# Changing an antibody Fv against a DUF6036 protein

The target is a DUF6036 domain-containing protein from Bacillota.

Target sequence: MLEYESTIISPKYKERAIKLNKFRYLNVYLLSPEDIIVSKIIRLEQKDIEDIDELIEIADKELINQIIDEVLLRDDLYESKKNQFIKRLPQFKERYYV

Starting Fv, numbered sequentially along each chain: VH: EVQLQQSGPELVKPGASVKMSCKASGYTYTSFVMHWNKQSHGKSLEWIGYIILKSGKTGYNHKFKGKATLTVDKSSSTAYMDVRTLTSEDSAVYYCGRLYHSPNSYWGQGTTLTVSS VL: DVLMTQTPLSLPVSLGDQASISCRSSQTYPDENFKLLVEWYLQKPGQSPKLLIYKNSNRASGVPDRFSGSGSGTDFTLKISRVEAEDLGVYYCFQSRPSRSTFGGGTKLEIK

Modelled complex:
Amino acid sequence: MLEYESTIISPKYKERAIKLNKFRYLNVYLLSPEDIIVSKIIRLEQKDIEDIDELIEIADKELINQIIDEVLLRDDLYESKKNQFIKRLPQFKERYYV
Amino acid sequence: EVQLQQSGPELVKPGASVKMSCKASGYTYTSFVMHWNKQSHGKSLEWIGYIILKSGKTGYNHKFKGKATLTVDKSSSTAYMDVRTLTSEDSAVYYCGRLYHSPNSYWGQGTTLTVSS
Amino acid sequence: DVLMTQTPLSLPVSLGDQASISCRSSQTYPDENFKLLVEWYLQKPGQSPKLLIYKNSNRASGVPDRFSGSGSGTDFTLKISRVEAEDLGVYYCFQSRPSRSTFGGGTKLEIK
Repeated sequence: MLEYESTIISPKYKERAIKLNKFRYLNVYLLSPEDIIVSKIIRLEQKDIEDIDELIEIADKELINQIIDEVLLRDDLYESKKNQFIKRLPQFKERYYV
Repeated sequence: EVQLQQSGPELVKPGASVKMSCKASGYTYTSFVMHWNKQSHGKSLEWIGYIILKSGKTGYNHKFKGKATLTVDKSSSTAYMDVRTLTSEDSAVYYCGRLYHSPNSYWGQGTTLTVSS
Repeated sequence: DVLMTQTPLSLPVSLGDQASISCRSSQTYPDENFKLLVEWYLQKPGQSPKLLIYKNSNRASGVPDRFSGSGSGTDFTLKISRVEAEDLGVYYCFQSRPSRSTFGGGTKLEIK
């Protein structure tokens, strides 16, 4: 619950993630490529763009759009973060043909 | 290895339409973005638009909206471009290509369209 | 829409010369974190264009290191350190904002 409240990710990320069972006192997940891509939209610094450029080749673009919609439906995000995410979407979608 | 095979040359009269094809093979990408370009004789390349072979999603240069229409037969990985209401200004070589931010790009051999009365 | 202004239109050279070709874009992305991606192509007579440079400065597979690309923002340059006969033809820059992609007008590299 608390791990996603300040993060721009889908509330359904665990349905797609791989849980790592090596950590006794931590819940550690490997996000799907699509969830990772969406998590980088709000910042989009050079490193984030490089990461997305690599991941987009194996990502399902229809799933990316679904995850974006899931993030947009969240009502627990600060309005400024949600607005920044929304502002970045057109250029993100244009760059990656999403 | 990616290959783009375009349909043969076309000679058509003004006012008609033409439909040319580009078959893509040998690719492994989750989504193949195919670009279409026009080059009139002795002139520069002009970008027409793109089509995503998996989804059929398109985007167009505004100059070619209503003039060119891109479609795909997903089962054969074959895209089509329909150019309507032909005039002599439409006489050109038309290329399909994968123009994607990567070490490789691929172009079809071109389809020559001649519009003549 | 984005306009790519390519200069010069014609570039006469002697073999072994350096050559420099410029492209200027009328726009960039509104968000400065997104950079324009420019590709450079060489088209020889009767042939399809061949990729030389992608993502502003990366050489395509099999392209000799005498070709280099540079630039950012709205100004981009292709350089050839020592022109060879196989380098003659028409060079195009291409910026690939998918809904607003555009080619430059071309530069003919030819012998003096």

All structures here are computed rather than measured, so read every effect on binding as a prediction.

## Heavy T30K

Can heavy T30K be regarded as beneficial for engaging the target? Yes, it is predicted to be beneficial. In CDR-H1, Thr30 hydrogen-bonds to the backbone of target Glu57. The longer, positive lysine instead forms a salt bridge with target Glu34 and lies against Ile58, Ala59 and Asp60, so reach and charge probably both suit this acidic patch.

Elsewhere, heavy Ser31 gains a hydrogen bond to the target's Lys61 backbone, heavy Ser55 meets target Glu62, and light Ser96 hydrogen-bonds to target Tyr97. This design becomes the parent for the next change.

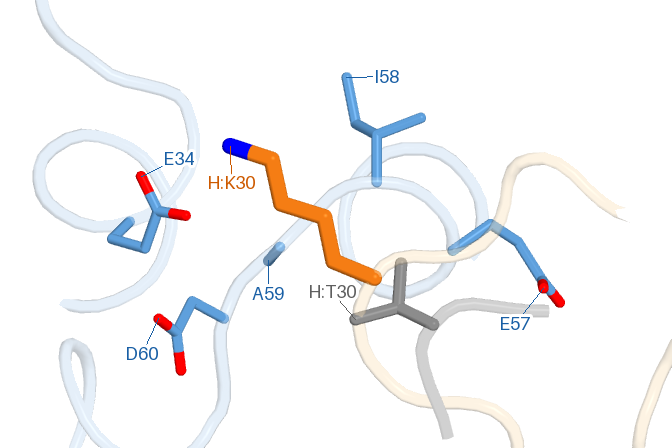
Heavy T30K, with the old side chain in gray, the new one in orange, and target Glu34, Glu57, Ile58, Ala59 and Asp60 in blue. The close-ups each come from a single predicted structure, whose polar contacts are dashed; some don't hold up in repeat predictions, and the text doesn't count them.

## Heavy H101R

Is heavy H101R an improvement over the parent? No, its predicted binding is on par. His101 in CDR-H3 only grazes target Arg95, whereas arginine rests against that residue and hydrogen-bonds to its backbone. Bringing positive charges together may offset the added contact. The parent stays.

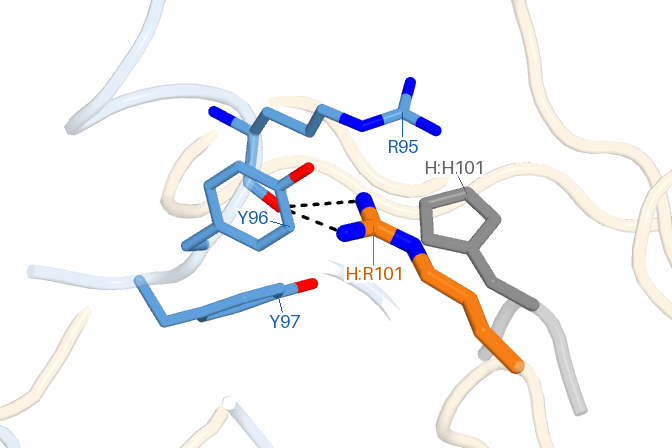
Heavy H101R beside target Arg95, Tyr96 and Tyr97.

## Heavy K57S

Would heavy K57S disrupt binding or enhance it? Binding is predicted to be severely disrupted. Lys57 in CDR-H2 hydrogen-bonds to the backbone of target Val98, and with serine no reliable complex emerges. Serine is probably too short to make that bond, and it also lacks the charge. Lysine is retained.

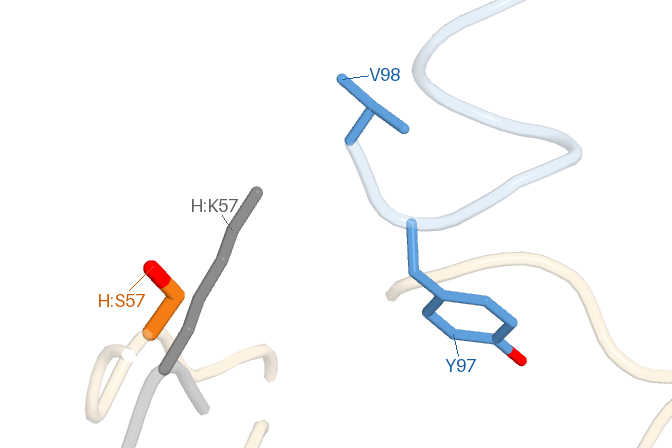
Heavy K57S near target Tyr97 and Val98.

## Heavy S55Y and light F34T/P98K

Would heavy S55Y with light F34T/P98K bind any differently from the parent? Yes, far more weakly in the prediction. In the parent, heavy Ser55 (CDR-H2) touches target Glu62, light Phe34 (CDR-L1) nestles among target Leu44, Gln91, Phe92 and Arg95, and light Pro98 (CDR-L3) sits against target Glu94 and Tyr97.

The variant cannot be placed on the target with confidence. Losing the aromatic ring is a plausible cause, but any of the changes could be responsible, and none is kept.

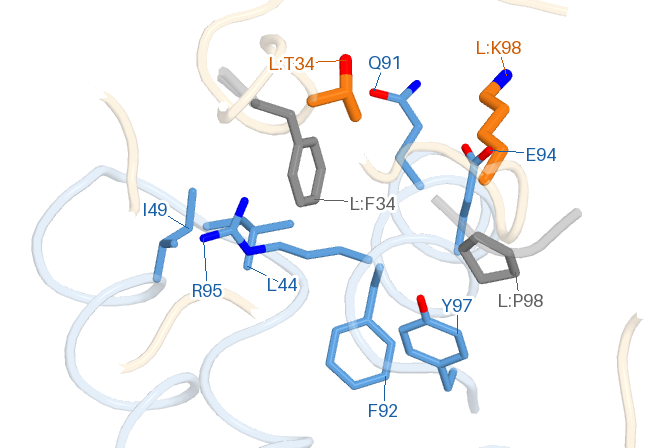
Light F34T/P98K laid onto the parent's pose, with target Leu44, Gln91, Phe92, Glu94, Arg95 and Tyr97.

## Light L37W

Would light L37W be a stronger or a weaker candidate? Neither; its modelled binding seems equivalent. Leu37 in CDR-L1 leans on target Arg95, and tryptophan keeps that contact while extending to target Asp53. There appears to be room for the ring but little reward for it, so leucine stays.

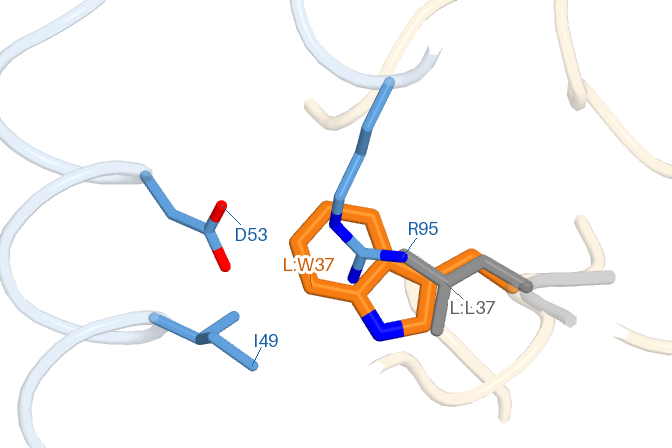
Light L37W with target Ile49, Asp53 and Arg95.

## Heavy S31V and light Y29F/F34M

Can heavy S31V with light Y29F/F34M be considered beneficial? No, it is predicted to be highly detrimental. Heavy Ser31 in CDR-H1 touches target Lys61 and hydrogen-bonds to its backbone. In CDR-L1, light Tyr29 skims target Gln91, Glu94 and Arg95, while light Phe34 fills the site around target Leu44 and Phe92.

The variant has no dependable bound arrangement. Its changes look mild, yet they remove hydroxyl groups and a well-packed ring, losses that cannot be weighed separately here. The parent stands.

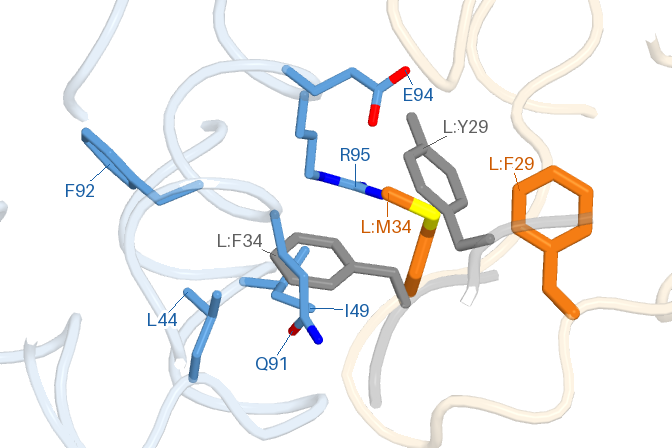
Light Y29F/F34M among target Leu44, Gln91, Phe92, Glu94 and Arg95.

## Heavy Y50Q

Does heavy Y50Q improve on the parent? No, it is a large step backward in computed binding. Tyr50 in CDR-H2 lies against target Tyr97, and the glutamine variant finds no convincing fit. A flexible, polar amide is probably a poor substitute for a flat aromatic surface. Tyrosine remains.

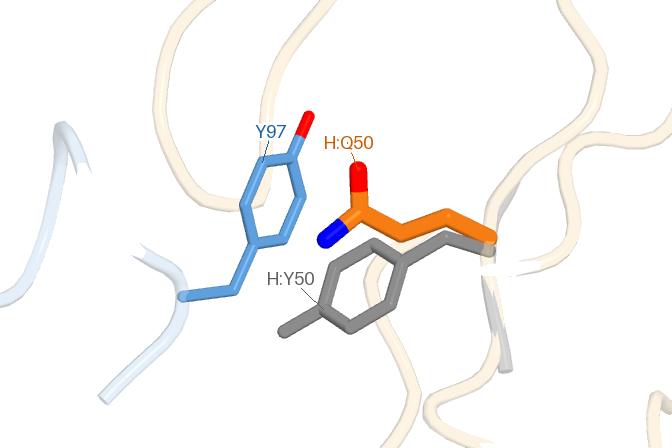
Heavy Y50Q laid onto the parent's pose beside target Tyr97.

## Light P98Y

Would light P98Y strengthen or disrupt binding? A severe disruption is expected. Light Pro98 fits against target Glu94 and Tyr97, whereas tyrosine yields no trustworthy complex. Proline is compact and restricts the backbone, so the change may crowd the site or reshape CDR-L3. It is dropped.

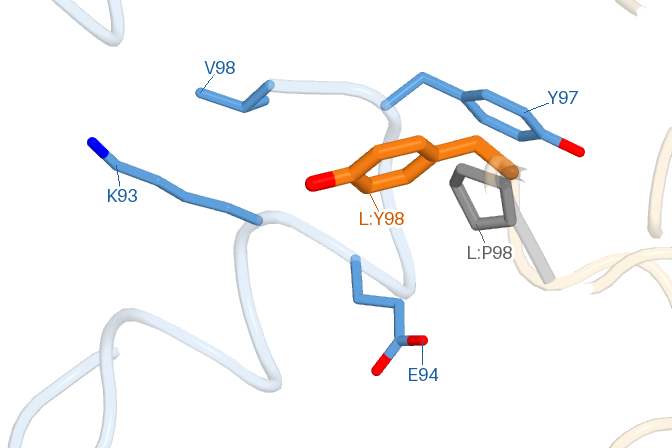
Light P98Y with target Lys93, Glu94, Tyr97 and Val98.

## Light N33W

Would light N33W leave the Fv binding any differently? Yes, it is predicted to bind more weakly. Asn33 in CDR-L1 only brushes target Arg43, Leu44, Ile49 and Arg88, while tryptophan presses on Leu44, Arg88 and Gln91.

However, light Asp31 trades its backbone hydrogen bond to target Gln91 for a different bond to that residue, and light Leu37 loses its packing against target Arg95. The ring may cost its neighbors more than it adds. Asparagine stays.

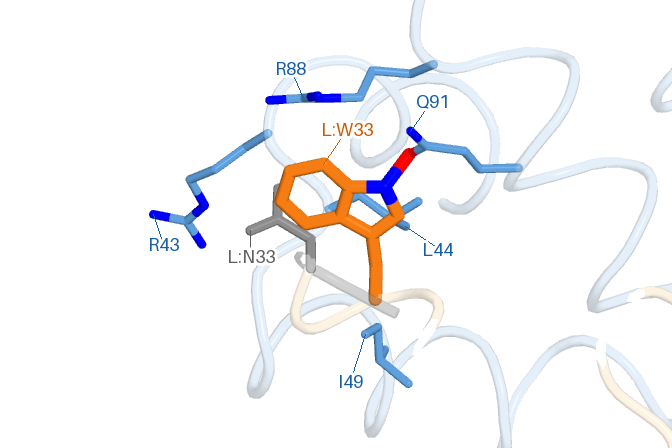
Light N33W among target Arg43, Leu44, Ile49, Arg88 and Gln91.

## Heavy V33K/K54Q/R98Y

Would heavy V33K/K54Q/R98Y make a stronger or a weaker candidate? Much weaker, the prediction suggests. Heavy Val33 (CDR-H1) contacts target Tyr97, while heavy Lys54 (CDR-H2) and Arg98 (CDR-H3) form salt bridges with target Asp60 and Glu57, respectively.

No reliable placement is found for the variant. Removing those charge pairs or putting lysine against the aromatic ring could each hurt, and the whole set is discarded.

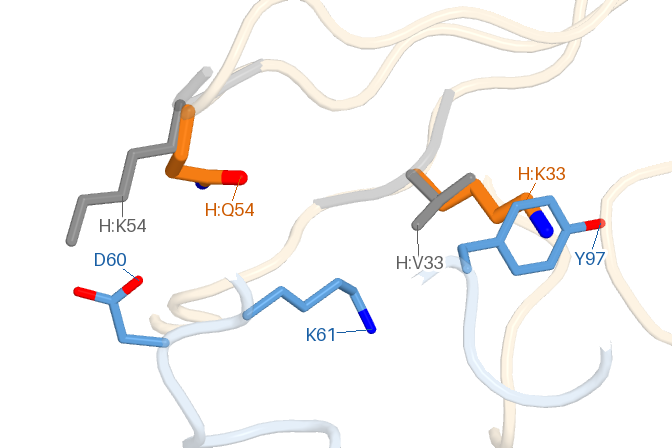
Heavy V33K/K54Q laid onto the parent's pose, with target Asp60, Lys61 and Tyr97.

## Heavy I52L

Can heavy I52L be counted as beneficial? No, it is predicted to be inconsequential. Ile52 in CDR-H2 makes only glancing contact with target Lys61 and Tyr97, and leucine settles more closely on Tyr97. Meanwhile, heavy Lys30 loses its salt bridge to target Glu34, and heavy Ser31 its bond to the target's Lys61 backbone. Gain and loss may cancel, and the parent is unchanged.

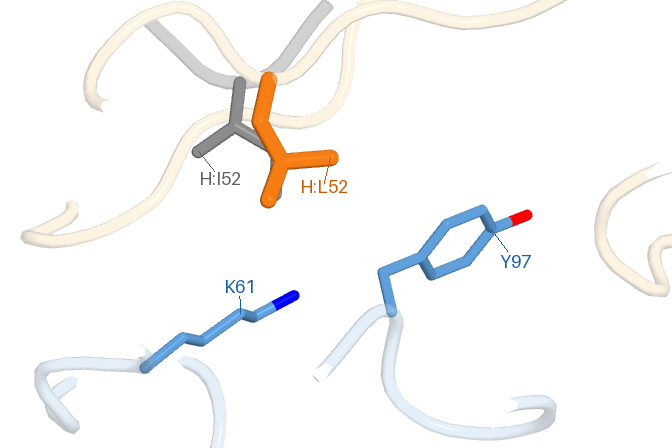
Heavy I52L near target Lys61 and Tyr97.

## Heavy H101R/S102E and light D31W

Is heavy H101R/S102E with light D31W an improvement over the parent? Yes, an improvement in predicted binding. Light Asp31 in CDR-L1 has a salt bridge to target Arg88 and a hydrogen bond from its backbone to Gln91. Tryptophan instead covers target Leu44, Arg88 and Gln91 and bonds to the Leu44 backbone.

In CDR-H3, heavy Arg101 again rests on target Arg95 and bonds to its backbone despite their like charges. Heavy Ser102 has no lasting contact, and its replacement glutamate sits near the similarly negative target Glu57. Elsewhere, light Phe34 gains contact with target Tyr96, and light Ser96 loses its bond to target Tyr97.

Since heavy H101R alone is neutral, the tryptophan is a tempting explanation, but no design isolates it. All three changes enter the new parent.

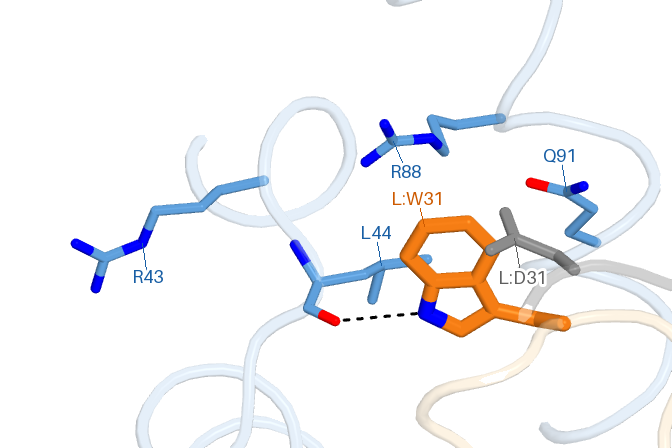
Light D31W with target Arg43, Leu44, Arg88 and Gln91.

## Light P98L

Would light P98L disrupt binding or help it? Modelled binding is badly disrupted. Light Pro98 still sits against target Glu94 and Tyr97 in this parent, and leucine leaves no credible complex. An aliphatic replacement fares like the aromatic one, suggesting that proline's size or rigidity matters more than hydrophobicity. Proline is kept.

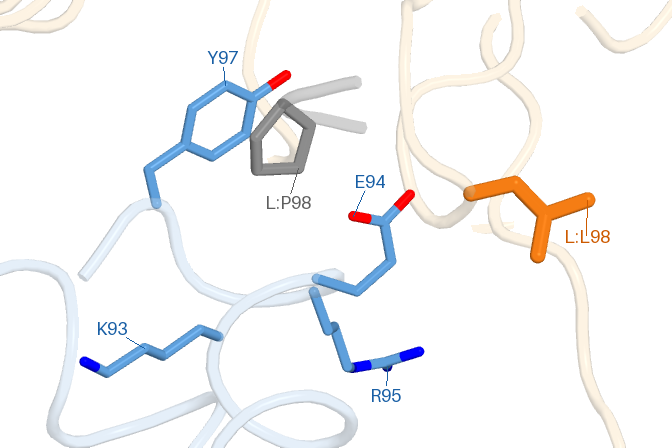
Light P98L laid onto the parent's pose, with target Lys93, Glu94, Arg95 and Tyr97.

## Heavy E102N and light N33I/L37I

Would heavy E102N with light N33I/L37I bind differently from the parent? Yes, it is expected to bind far more weakly. Heavy Glu102 lies near target Glu57, light Asn33 now hydrogen-bonds to the target's Leu44 backbone, and light Leu37 rests on target Arg95.

The variant's position on the target is uncertain. Any relief of charge repulsion may be outweighed by losing the light Asn33 amide or by fitting beta-branched residues into CDR-L1. None of these changes carries forward.

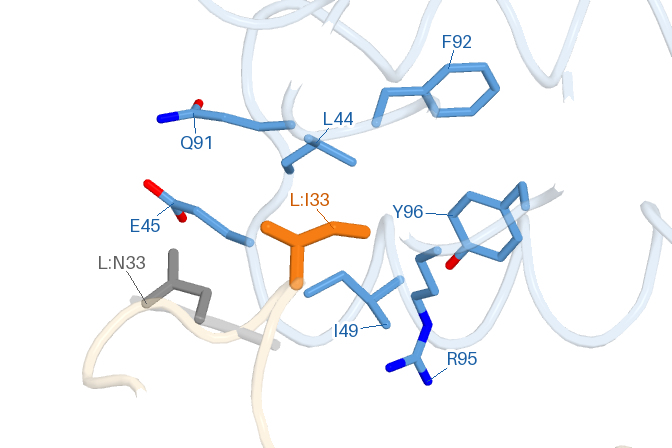
Light N33I laid onto the parent's pose, with target Leu44, Glu45, Ile49, Gln91 and Arg95.

## Heavy K30Y

Would heavy K30Y be a stronger or a weaker candidate? Far weaker, according to the prediction. Tyrosine keeps lysine's contacts with target Ala59 and Asp60 and adds Ile58, but gives up the salt bridge to Glu34. Heavy Tyr100 gains a bond to the target's Arg95 backbone, while the backbone of light Arg97 loses one to target Tyr97.

Lysine outperforms both threonine and tyrosine here, which points to a preference for positive charge. The bridge alone may not explain so large a drop, since heavy I52L loses it without a net penalty. Lysine stays.

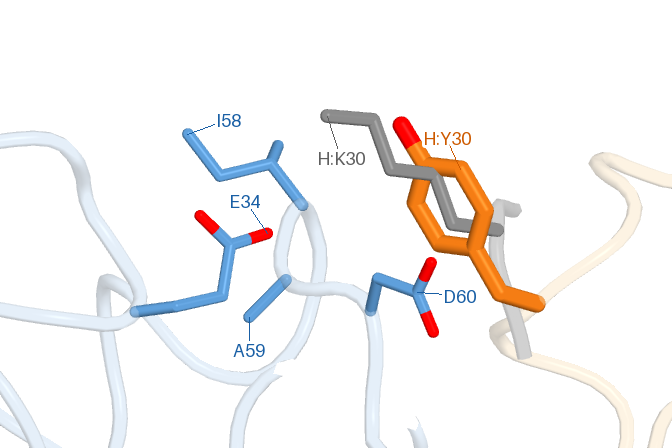
Heavy K30Y beside target Glu34, Ile58, Ala59 and Asp60.

## Light K35Q

Can light K35Q be regarded as beneficial? No, it is inconsequential for computed binding. Lys35 in CDR-L1 bonds through its backbone to target Arg95, which glutamine merely grazes. Light Tyr29 also loses its packing with Arg95, and light Trp31 its hold on target Leu44.

In return, heavy Lys30 and Lys54 gain contact with target Ile58 and Asp60, respectively, and heavy Tyr100 hydrogen-bonds to target Lys61. These shifts seem to balance, and the parent remains.

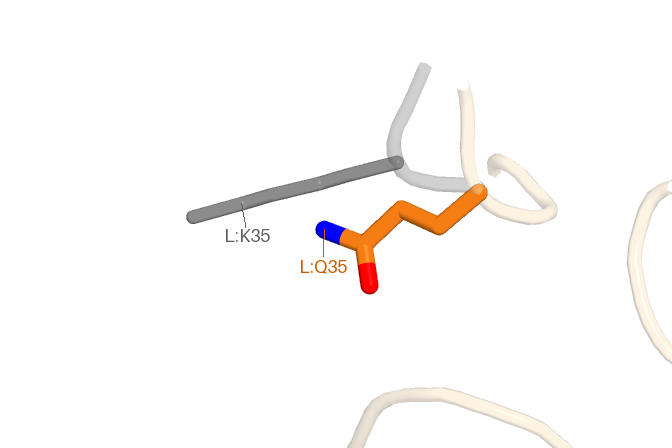
Light K35Q, with no target residue close enough to be drawn.

## Light R100G

Is light R100G an improvement over the parent? Yes, it is predicted to bind better. Neither this parent's Arg100 nor the glycine holds a lasting contact with the target, so the effect appears indirect. Light Lys55 gains a salt bridge to target Asp53, and light Ser96 and Ser101 gain hydrogen bonds to target Tyr97. Removing a bulky side chain may let CDR-L3 settle around that tyrosine. The change is kept.

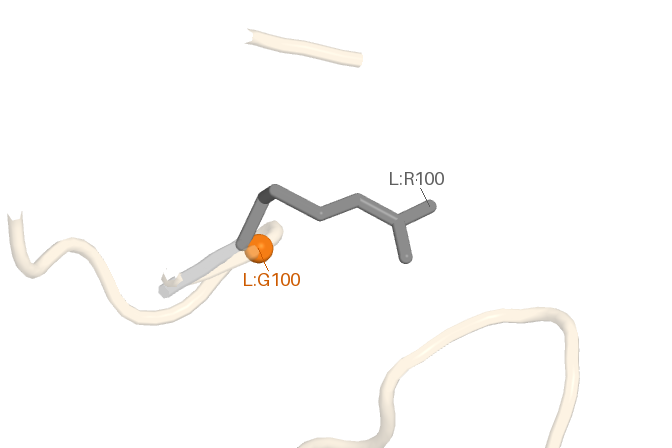
Light R100G, with no target residue near enough to show.

## Heavy H35L and light L37F/P98I

Would heavy H35L with light L37F/P98I enhance or disrupt binding? The prediction is a severe disruption. In the parent, heavy His35 (CDR-H1) touches target Tyr97, light Leu37 meets target Arg95, and light Pro98 contacts target Glu94 and Tyr97. The variant gives no well-defined complex. Earlier single changes make the loss of proline a likely contributor, though the other changes may add to it. The parent is retained.

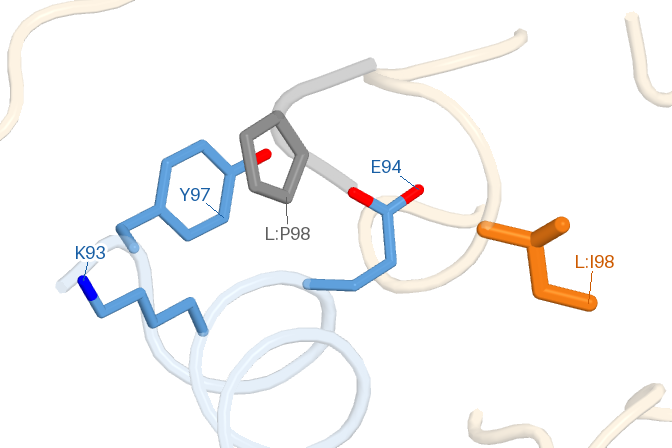
Light P98I laid onto the parent's pose, with target Lys93, Glu94 and Tyr97.

## What the predictions favor

The best design carries heavy T30K/H101R/S102E and light D31W/R100G. Its predicted binding is far better than that of the starting Fv, with moderate confidence in the modelled interface.

Final sequence: VH: EVQLQQSGPELVKPGASVKMSCKASGYTYKSFVMHWNKQSHGKSLEWIGYIILKSGKTGYNHKFKGKATLTVDKSSSTAYMDVRTLTSEDSAVYYCGRLYREPNSYWGQGTTLTVSS VL: DVLMTQTPLSLPVSLGDQASISCRSSQTYPWENFKLLVEWYLQKPGQSPKLLIYKNSNRASGVPDRFSGSGSGTDFTLKISRVEAEDLGVYYCFQSRPSGSTFGGGTKLEIK

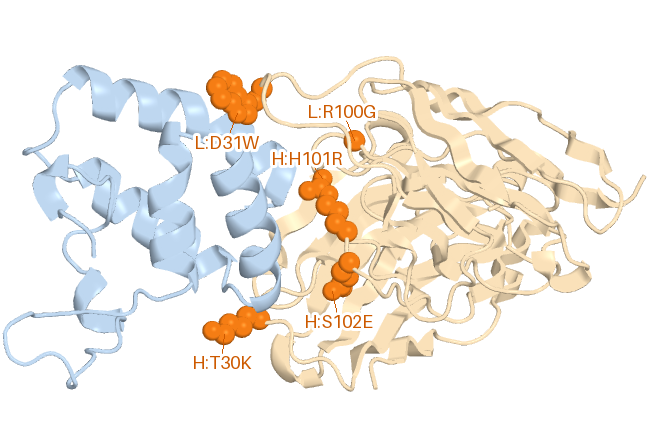
The final complex, with the target in pale blue, the binder in pale orange, and side chains that differ from the start as orange spheres.

The predictions favor a snug enclosure for target Tyr97, built from heavy Val33, His35, Tyr50 and Tyr100 and light Pro98, with hydrogen bonds from CDR-L3 serines. The clearest preferences there are an aromatic ring at heavy 50, proline at light 98 and, indirectly, glycine at light 100.

They also favor lysine at heavy 30, facing target Glu34, and at heavy 57, reaching the target's Val98 backbone. Heavy Lys54 against target Asp60, and the aromatic light Trp31 and Phe34 over target Leu44 and Gln91, look useful too, although that evidence comes from combined changes.

They disfavor larger residues at light 98, a short side chain at heavy 57, glutamine at heavy 50, and bulky rings at heavy 30 or light 33. Extra contact alone, as at heavy 52, heavy 101 or light 37, brings no predicted gain, so judge each side chain by what happens across the rest of the interface as well.